How does an antibody cover a row of helices where greasy side chains lie among lysines, an arginine and histidines? This site on human Alsin (ALS2) poses the problem of burying nonpolar surface without stranding charges away from water. All structures and outcomes here are computed, and none has been checked by experiment.

The target sequence: GYIASLHELATTERRFYSKLSDIKSQILRPLLSLENLGTTTTVQLLQEVASRFSKLCYLIGQHGASLSSFLHGVKEARSLVILKHSSLFLDSYTEYCTSITNFLVMGGFQLLAKPAIDFLNKNQELLQDLSEVNDENTQLMEILNTLFFLPIRRLHNYAKVLLKLATCFEVASPEYQKLQDSSSCYECLALHLGRK

The starting antibody variable domains: VH: EVQLVESGAEVKKPGSSVKVSCKASGGTFSDYAISWVRQAPGQGPEWMGGIIPIFDTANYAPKFQGRVTITADDFAGTVYMELSSLRSEDTAMYYCARESYWGDYFDYWGKGTTVTVSS VL: QSVLTQPPSVSAAPGQKVTISCSGSSSNIGDNYVSWYQQLPGTAPKLLIYDNNKRPSGIPDRFSGSKSGTSATLGITGLQTGDEANYYCGTWDSSLSAGYVFGGGTKLTVL

Backbone model:
């Protein structure tokens, strides 16, 4: 029902935030603290990835923290931030995915200087755990790609949960229509970004 | 690019309250933490508290808890700070500042507005 | 004490180098990233250094930062008369009932 679907959203959002927060704190911030990461262009592209990743991480963390009000019945479903400010979330995902795509097209992690590559190799077990890649023979670059494209999977999950919430309202209701429309927007974006 | 603009200078009597506003030009700031920082003449800055407008979540420094209220109007794109029970020691320059998503620092500051408390 | 301690003033001639220290505790500088702000006379503070040692776009490389233990240092080389300002360190304090804390400031005079 309604409470079960909200609980699912809250639980999975907290879990996803924890994963992104770990990627930021254990990989991105230490990596960018290294001297001589690479060429000026490569460093600028990676800094843009980190900036957009950090905004996404921040929004997801705050969204997860805000959901207790909805679980306790204090706020209505239409006040959910992923509905009320959906364009902010959709734009933030798009900006992030554009940044990682631009970085990878220009050569990506392979163009980093040796200290950066050494840092990534040293942390390969952590990267594999965070990416949830099961095959221990997976190459470092594939692990990194899987890890930094995890946000696309989350968009599909938002679409699913919003649709589950919609089924808790009458089809003719304004609540049903808003939830269904938002679910479609998140799914459409997920499909669009996935084809890149 | 992003510029933060505080409301105009205020002169107030002791015991009254003041409400100052902050608005961004050139971008949205409803999804950023917006803080209020004051600076008394000849002193360093002092963080008062902040708010994230779209999440309606305000935090306050312990020194100001109970006297300061920080609110936001996300439709108007404006953050407000109200300081009550004014004393002469509250005479200061008041800045709004935007916290970066990346870390724990303020990347954009308003020009500040003066609040003068005198009898 | 959660207050960050800075020397009240430093001075040097144009072209010279200065360092400005900032002392804190494990709950602030020790556990958190340090930023530095420049405040020119009659203006608002401006971000100068973030993440202990990183410069935002537009800040020249003669400004540098470092952190060791519970202390942080701002370095300025090739001093110019336009660098005459107050400099503040800042960081989050993780202790109960704290928040963002600034140093008391260091006035740099260029002679």
């Amino acid at each position: 029902g309604y409470i079960a679907s909200l609980h699912e959203l809250a639980t999975t959002e907290r879990r996803f935030y924890s994963k992104l927060s770990d990627i930021k704190s254990q990989i991105l911030r230490p990596l960018l603290s290294l001297e001589n990461l690479g060429t000026t262009t490569t460093v600028q592209l990676l800094q843009e990835v980190a900036s957009r990743f950090s905004k996404l991480c921040y929004l997801i963390g705050q969204h997860g923290a805000s959901l207790s009000s909805f679980l306790h019945g204090v706020k209505e479903a239409r006040s959910l931030v992923i509905l009320k400010h959906s364009s902010l979330f959709l734009d933030s995902y798009t900006e992030y995915c554009t940044s990682i795509t631009n970085f990878l097209v220009m050569g990506g992690f392979q163009l980093l200087a040796k200290p950066a590559i050494d840092f990534l190799n040293k942390n390969q077990e952590l990267l594999q755990d965070l990416s949830e890649v099961n095959d221990e023979n997976t190459q470092l670059m594939e692990i990194l790609n899987t890890l930094f494209f995890l946000p696309i999977r989350r968009l599909h999950n938002y679409a699913k949960v919003l649709l589950k919430l919609a089924t808790c309202f009458e089809v003719a209701s304004p609540e049903y229509q808003k939830l269904q429309d938002s679910s479609s927007c998140y799914e459409c974006l997920a499909l669009h970004l996935g084809r890149k | 690019e992003v510029q933060l603009v505080e409301s105009g200078a205020e002169v107030k009597k002791p015991g009254s309250s003041v409400k100052v506003s902050c608005k961004a030009s050139g971008g949205t700031f409803s999804d950023y933490a917006i803080s209020w920082v004051r600076q008394a003449p000849g002193q360093g800055p002092e963080w008062m508290g902040g708010i994230i407008p779209i999440f309606d979540t305000a935090n306050y420094a312990p020194k100001f808890q109970g006297r300061v209220t920080i609110t936001a109007d996300d439709f108007a794109g404006t953050v407000y700070m109200e300081l009550s029970s004014l004393r002469s020691e509250d005479t200061a320059m008041y800045y709004c500042a935007r916290e970066s998503y990346w870390g724990d620092y303020f990347d954009y500051w308003g020009k500040g507005t003066t609040v003068t408390v005198s009898s | 004490q959660s207050v960050l301690t800075q020397p009240p003033s430093v001075s040097a001639a144009p072209g010279q180098k200065v360092t400005i220290s900032c002392s804190g505790s494990s709950s602030n500088i020790g556990d958190n990233y340090v930023s530095w702000y420049q405040q020119l006379p009659g203006t608002a503070p401006k971000l100068l250094i973030y993440d202990n040692n990183k410069r935002p776009s537009g800040i020249p490389d003669r400004f540098s930062g470092s952190k060791s233990g519970t202390s942080a240092t701002l370095g300025i080389t090739g001093l110019q008369t336009g660098d005459e300002a107050n400099y503040y360190c800042g960081t989050w304090d993780s202790s109960l009932s704290a928040g963002y804390v600034f140093g008391g400031g260091t006035k740099l005079t260029v002679l």

Numbering runs sequentially along each chain, rather than by an antibody scheme.

## Trial 1

What follows from tryptophan in place of heavy-chain Gly50, which has no lasting target contact?

A slight predicted gain makes this the running best. Trp50 makes no steady contact either, but heavy-chain Phe55 now meets target Phe89, so the effect may be indirect.

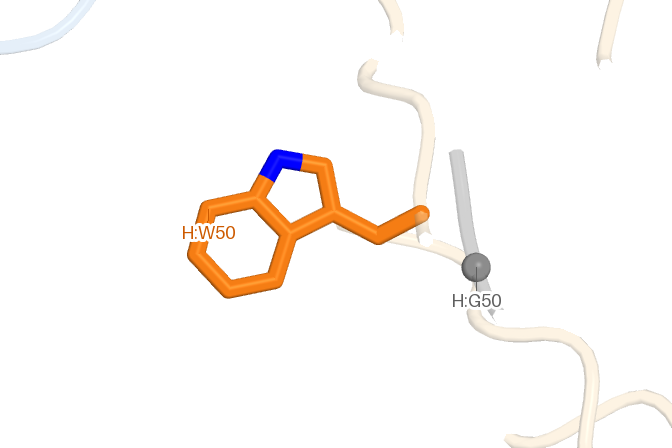
Tryptophan (orange) in place of heavy-chain Gly50 (gray), with no target residue (blue in other close-ups) near enough to draw. The close-ups each come from a single predicted structure, whose polar contacts are dashed; the description keeps to bonds found in a majority of the models.

## Trial 2

Heavy-chain Ile52 rests on target Tyr58 and Gln62, while heavy-chain Ile54 and Phe55 cover a target patch including Leu59, Val81, His85, Leu88 and Phe89. What about methionine, valine and lysine in their respective places?

The predicted loss is large. The model cannot place the antibody reliably, so new contacts are unknown. Putting charge on a largely nonpolar patch is a plausible cause, though no substitution is isolated.

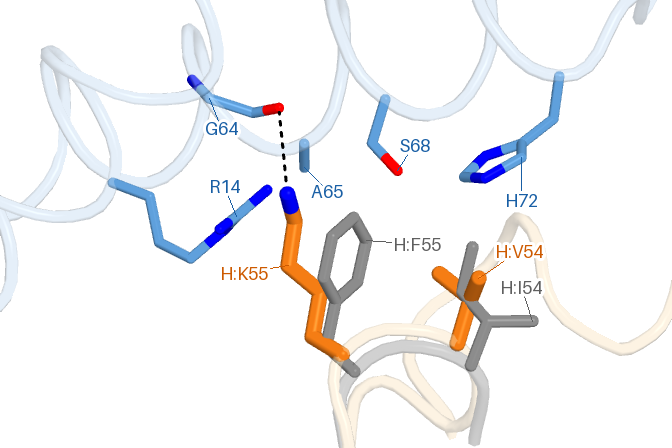
Lysine and valine in place of heavy-chain Phe55 and Ile54, old binder overlaid on the new pose, near target Arg14, Ser68 and His72.

## Trial 3

Heavy-chain Ile54 touches target Val81, His85 and Leu88, while heavy-chain Trp50 and Asn59 lack steady contacts. How do leucine, glycine and lysine fare in their respective places?

They are predicted to be harmless, and the running best stands. Leucine covers the same residues, as suits a similar hydrocarbon, and the other two remain out of contact. Contacts gained and lost elsewhere may cancel.

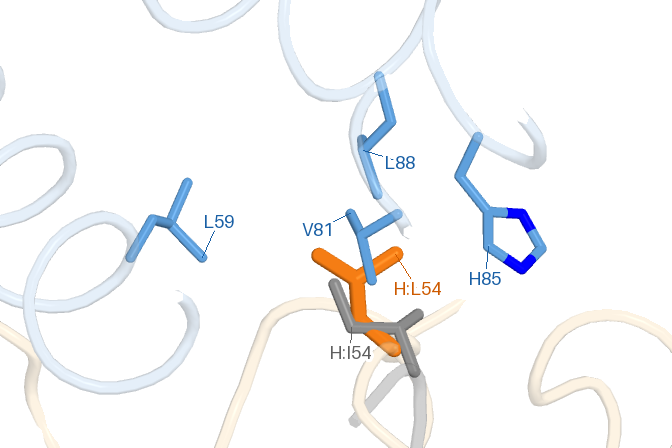
Leucine in place of heavy-chain Ile54, beside target Leu59, Val81, His85 and Leu88.

## Trial 4

Light-chain Lys54 grazes target Leu32 and Ser33. What if tryptophan takes its place, again with glycine and lysine in place of heavy-chain Trp50 and Asn59?

The design scores slightly below the running best. The new tryptophan only brushes target Leu32 and Leu34, probably burying little of its ring, and the heavy-chain pair stays unengaged.

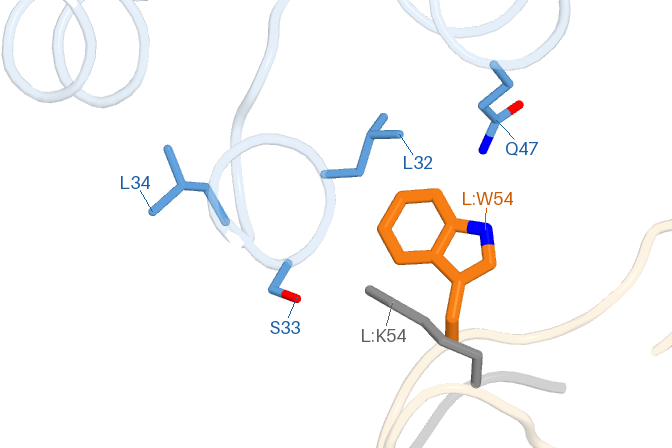
Tryptophan in place of light-chain Lys54, near target Leu32, Ser33 and Leu34.

## Trial 5

Heavy-chain Phe55 lies against target Leu59, Gln62, His63, Val81 and Phe89. Heavy-chain Asp56 skims target Lys75, and light-chain Tyr33 leans on target Arg29. What do methionine, glutamine and glutamate do in their respective places?

They are predicted to destabilize the complex greatly, leaving no trustworthy arrangement. Losing aromatic faces on both chains may be responsible, but the effects cannot be separated.

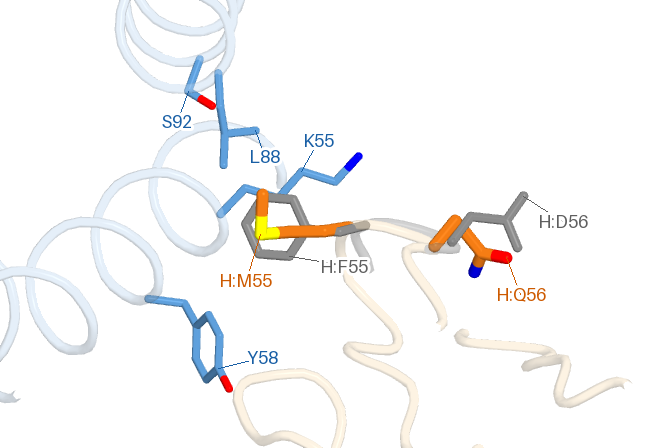
Methionine and glutamine in place of heavy-chain Phe55 and Asp56, old binder overlaid on the new pose, near target Lys55, Tyr58 and Leu88.

## Trial 6

Heavy-chain Trp50, Thr57 and Asn59 have no consistent target partners. What comes of glycine, glutamate and lysine in their respective places?

This scores slightly above the running best and replaces it. Only Glu57 reaches the target, faintly, at Ser69, which hardly explains the result.

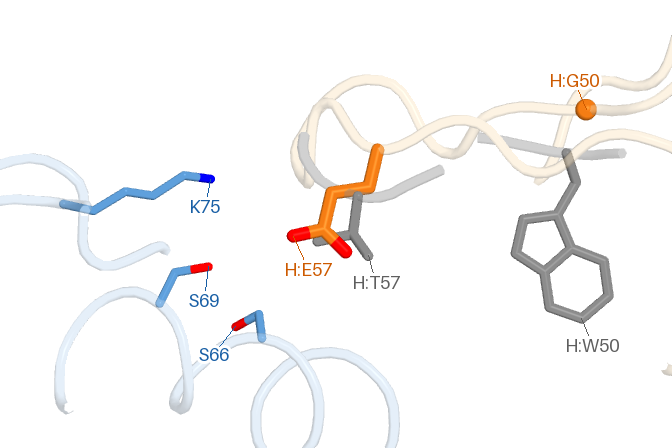
Glutamate and glycine in place of heavy-chain Thr57 and Trp50, with target Ser66, Ser69 and Lys75.

## Trial 7

How about threonine in place of heavy-chain Glu57, which brushes target Ser69, and arginine in place of the noncontacting heavy-chain Lys59?

Predicted binding is about level, and neither is kept. Neither new residue holds a target contact, suggesting that the touch on Ser69 matters little.

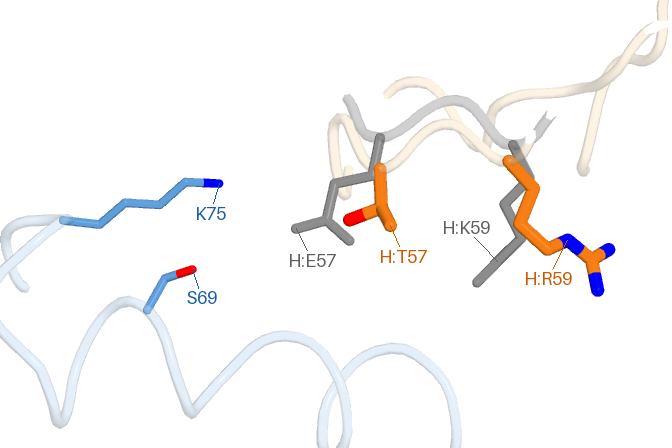
Threonine and arginine in place of heavy-chain Glu57 and Lys59, with target Ser69 and Lys75.

## Trial 8

What if threonine in place of heavy-chain Glu57 comes instead with arginine in place of the unengaged heavy-chain Gly50?

The pair is predicted to be harmless, leaving the running best unchanged. Threonine loses the touch on target Ser69, while arginine just reaches target Tyr58 and Gln62, apparently too lightly to count.

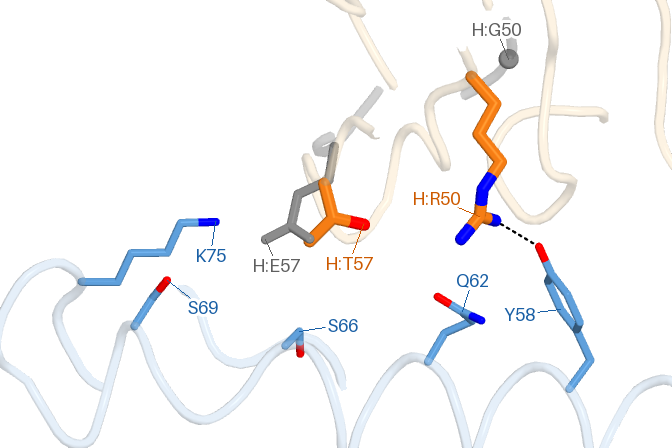
Threonine and arginine in place of heavy-chain Glu57 and Gly50, with target Tyr58, Gln62 and Ser69.

## Trial 9

Heavy-chain Trp102 contacts target Lys24, Leu28, Arg29, Leu32 and Ala50, with a backbone hydrogen bond to Lys24. Heavy-chain Ile52 meets target Tyr58 and Gln62. What happens with tyrosine in place of Trp102 and histidine in place of Ile52?

The antibody is predicted to bind far more weakly, and its placement becomes uncertain. Tyrosine may cover too little of tryptophan's broad footprint, or histidine may be too polar for its position, or both.

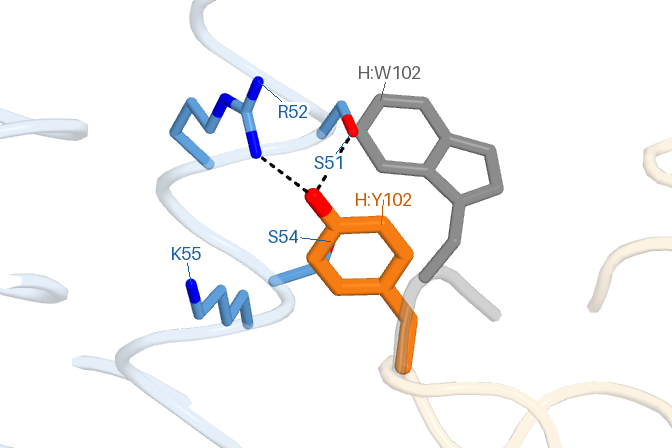
Tyrosine in place of heavy-chain Trp102, old binder overlaid on the new pose, near target Ser51, Arg52, Ser54 and Lys55.

## Trial 10

In the running best, light-chain Lys54 hydrogen-bonds to the backbone of target Leu32 and Ser33. What does arginine do in its place, alongside threonine in place of heavy-chain Glu57, which skims target Ser69?

The result is a predicted gain, and both carry forward. Arginine settles against target Leu32, and threonine grazes target Gln62. Because this threonine has appeared in neutral trials, arginine is the likelier contributor, perhaps through its broader packing surface.

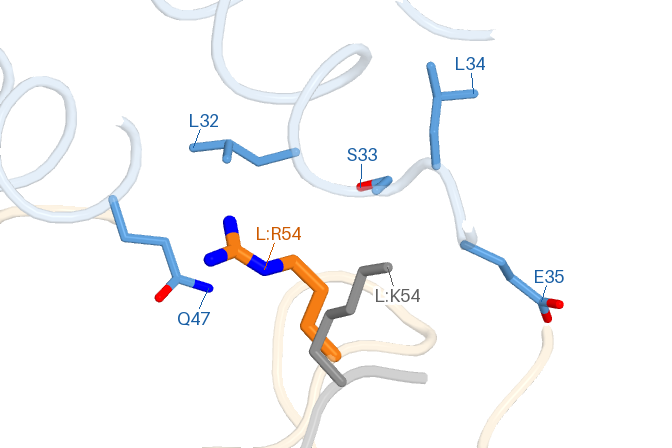
Arginine in place of light-chain Lys54, near target Leu32, Ser33 and Glu35.

## Trial 11

Heavy-chain Asp31 forms a salt bridge with target Lys55 and touches target Leu88, while heavy-chain Ser30 and light-chain Asp31 lack steady contacts. How do glutamate, arginine and asparagine fare in their respective places?

The design is predicted to bind more tightly and becomes the running best. Glutamate keeps aspartate's contacts, arginine adds a hydrogen bond to target His85, and asparagine stays unengaged. Longer reach from the heavy chain may help, though the credit belongs to the set.

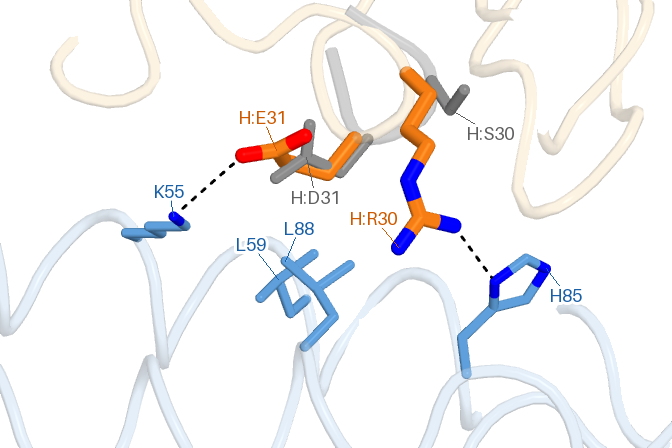
Glutamate and arginine in place of heavy-chain Asp31 and Ser30, with target Lys55, His85 and Leu88.

## Trial 12

Heavy-chain Arg30 bonds to target His85, heavy-chain Glu31 engages target Lys55 and Leu88, and light-chain Arg54 touches target Leu32. What about serine, aspartate and lysine in their respective places?

These reversions are predicted to be harmful and are dropped. The salt bridge survives, but serine misses His85, aspartate misses Leu88, and lysine only skims Leu32 and Ser33. This supports a collective benefit from the longer side chains.

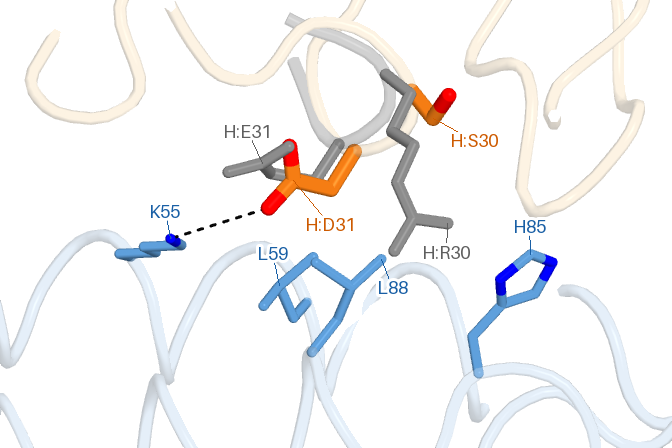
Aspartate and serine in place of heavy-chain Glu31 and Arg30, with target Lys55, His85 and Leu88.

## Trial 13

Heavy-chain Glu31 pairs with target Lys55, whereas heavy-chain Asp56 and light-chain Asn31 have no stable partners. What follows from leucine, glycine and aspartate in their respective places?

The design scores far below the running best. Leucine lies against target Lys55, Leu59 and Leu88 but cannot form a salt bridge, and the other two remain out of contact. Crowding the lysine while removing its countercharge is the likeliest cost.

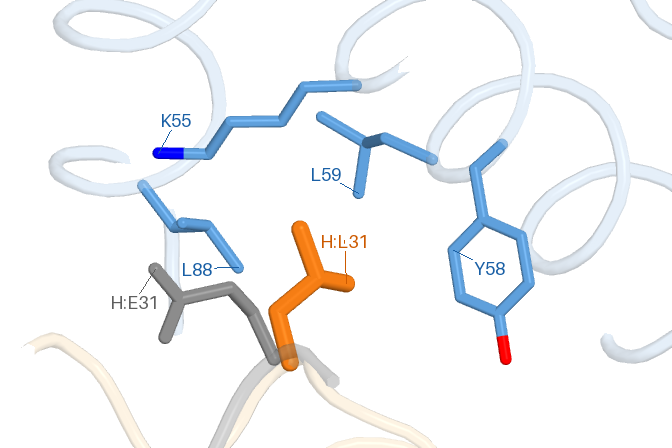
Leucine in place of heavy-chain Glu31, beside target Lys55, Leu59 and Leu88.

## Trial 14

What about glycine in place of the unengaged heavy-chain Asp56, with serine in place of heavy-chain Thr57, which grazes target Gln62?

The prediction hardly moves, and neither is adopted. Neither new residue contacts the target steadily. Tolerance of glycine here strengthens the suspicion that the previous loss comes from the missing salt bridge.

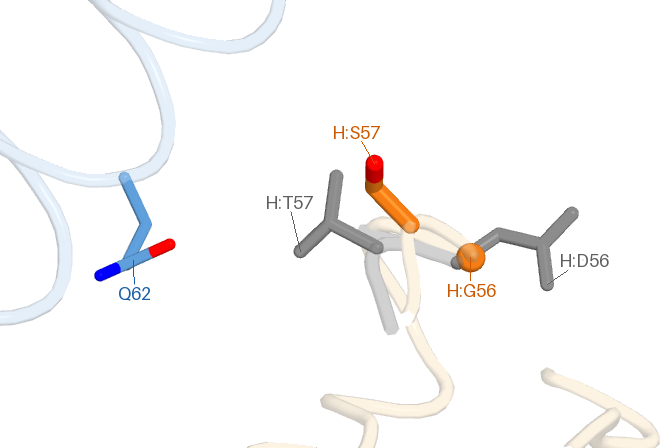
Serine and glycine in place of heavy-chain Thr57 and Asp56, near target Gln62.

## Trial 15

Heavy-chain Arg98 has no steady contact, and light-chain Asn53 brushes target Ser33. What does lysine do in place of each?

The design scores about level with the running best, which stays. Each lysine mirrors its predecessor's minimal involvement. Elsewhere, new heavy-chain contacts with target Tyr58 may offset losses at target Ser54 and His85.

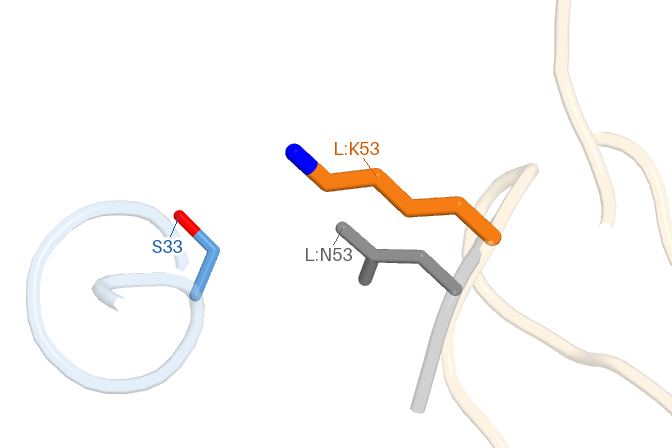
Lysine in place of light-chain Asn53, near target Ser33.

## Trial 16

What does serine alone do in place of heavy-chain Thr57, at the edge of target Gln62?

It is predicted to be harmless but is not retained. Serine keeps the same faint contact, so threonine's methyl group seems dispensable.

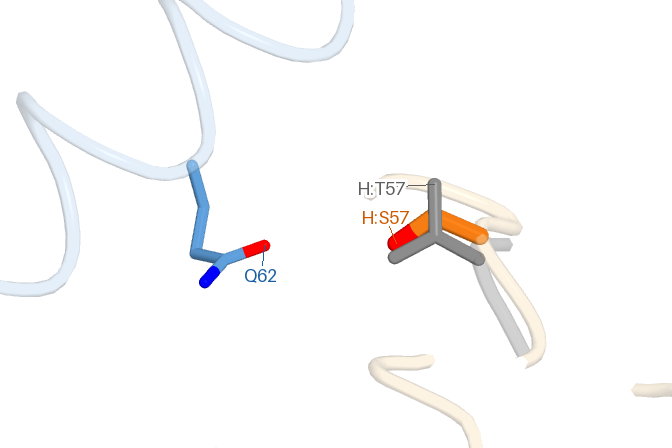
Serine in place of heavy-chain Thr57, near target Gln62.

## What the predictions favor

The overall best comes from trial 11 and is a large predicted gain over the start. Its substitutions leave it with heavy-chain Arg30, Glu31 and Lys59, and light-chain Asn31 and Arg54.

Its sequence: VH: EVQLVESGAEVKKPGSSVKVSCKASGGTFREYAISWVRQAPGQGPEWMGGIIPIFDTAKYAPKFQGRVTITADDFAGTVYMELSSLRSEDTAMYYCARESYWGDYFDYWGKGTTVTVSS VL: QSVLTQPPSVSAAPGQKVTISCSGSSSNIGNNYVSWYQQLPGTAPKLLIYDNNRRPSGIPDRFSGSKSGTSATLGITGLQTGDEANYYCGTWDSSLSAGYVFGGGTKLTVL

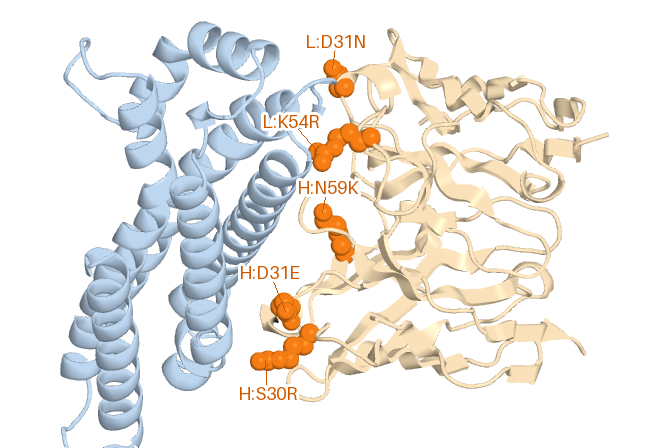
The final complex, with the target pale blue, the binder pale orange and side chains that differ from the start as orange spheres.

The predictions favor an aromatic and aliphatic core. Heavy-chain Trp102 covers the target around Leu28 and Leu32, heavy-chain Tyr101 and Ile52 meet target Tyr58, and heavy-chain Ile54 and Phe55 cover the target around His85 and Val81.

Around that core, the favored design matches positive charges with acids: heavy-chain Glu31 with target Lys55, heavy-chain Asp74 with target Lys84, and light-chain Asp51 with target Arg29, although the last two are never varied. Heavy-chain Phe75 and light-chain Tyr33 add rings against target Lys84 and Arg29, respectively. Long arginines appear useful at heavy-chain position 30 and light-chain position 54, while heavy-chain positions 50, 57 and 59 tolerate variety.

The predictions disfavor combinations that shrink or polarize the core, or that trade the acid facing target Lys55 for a hydrocarbon.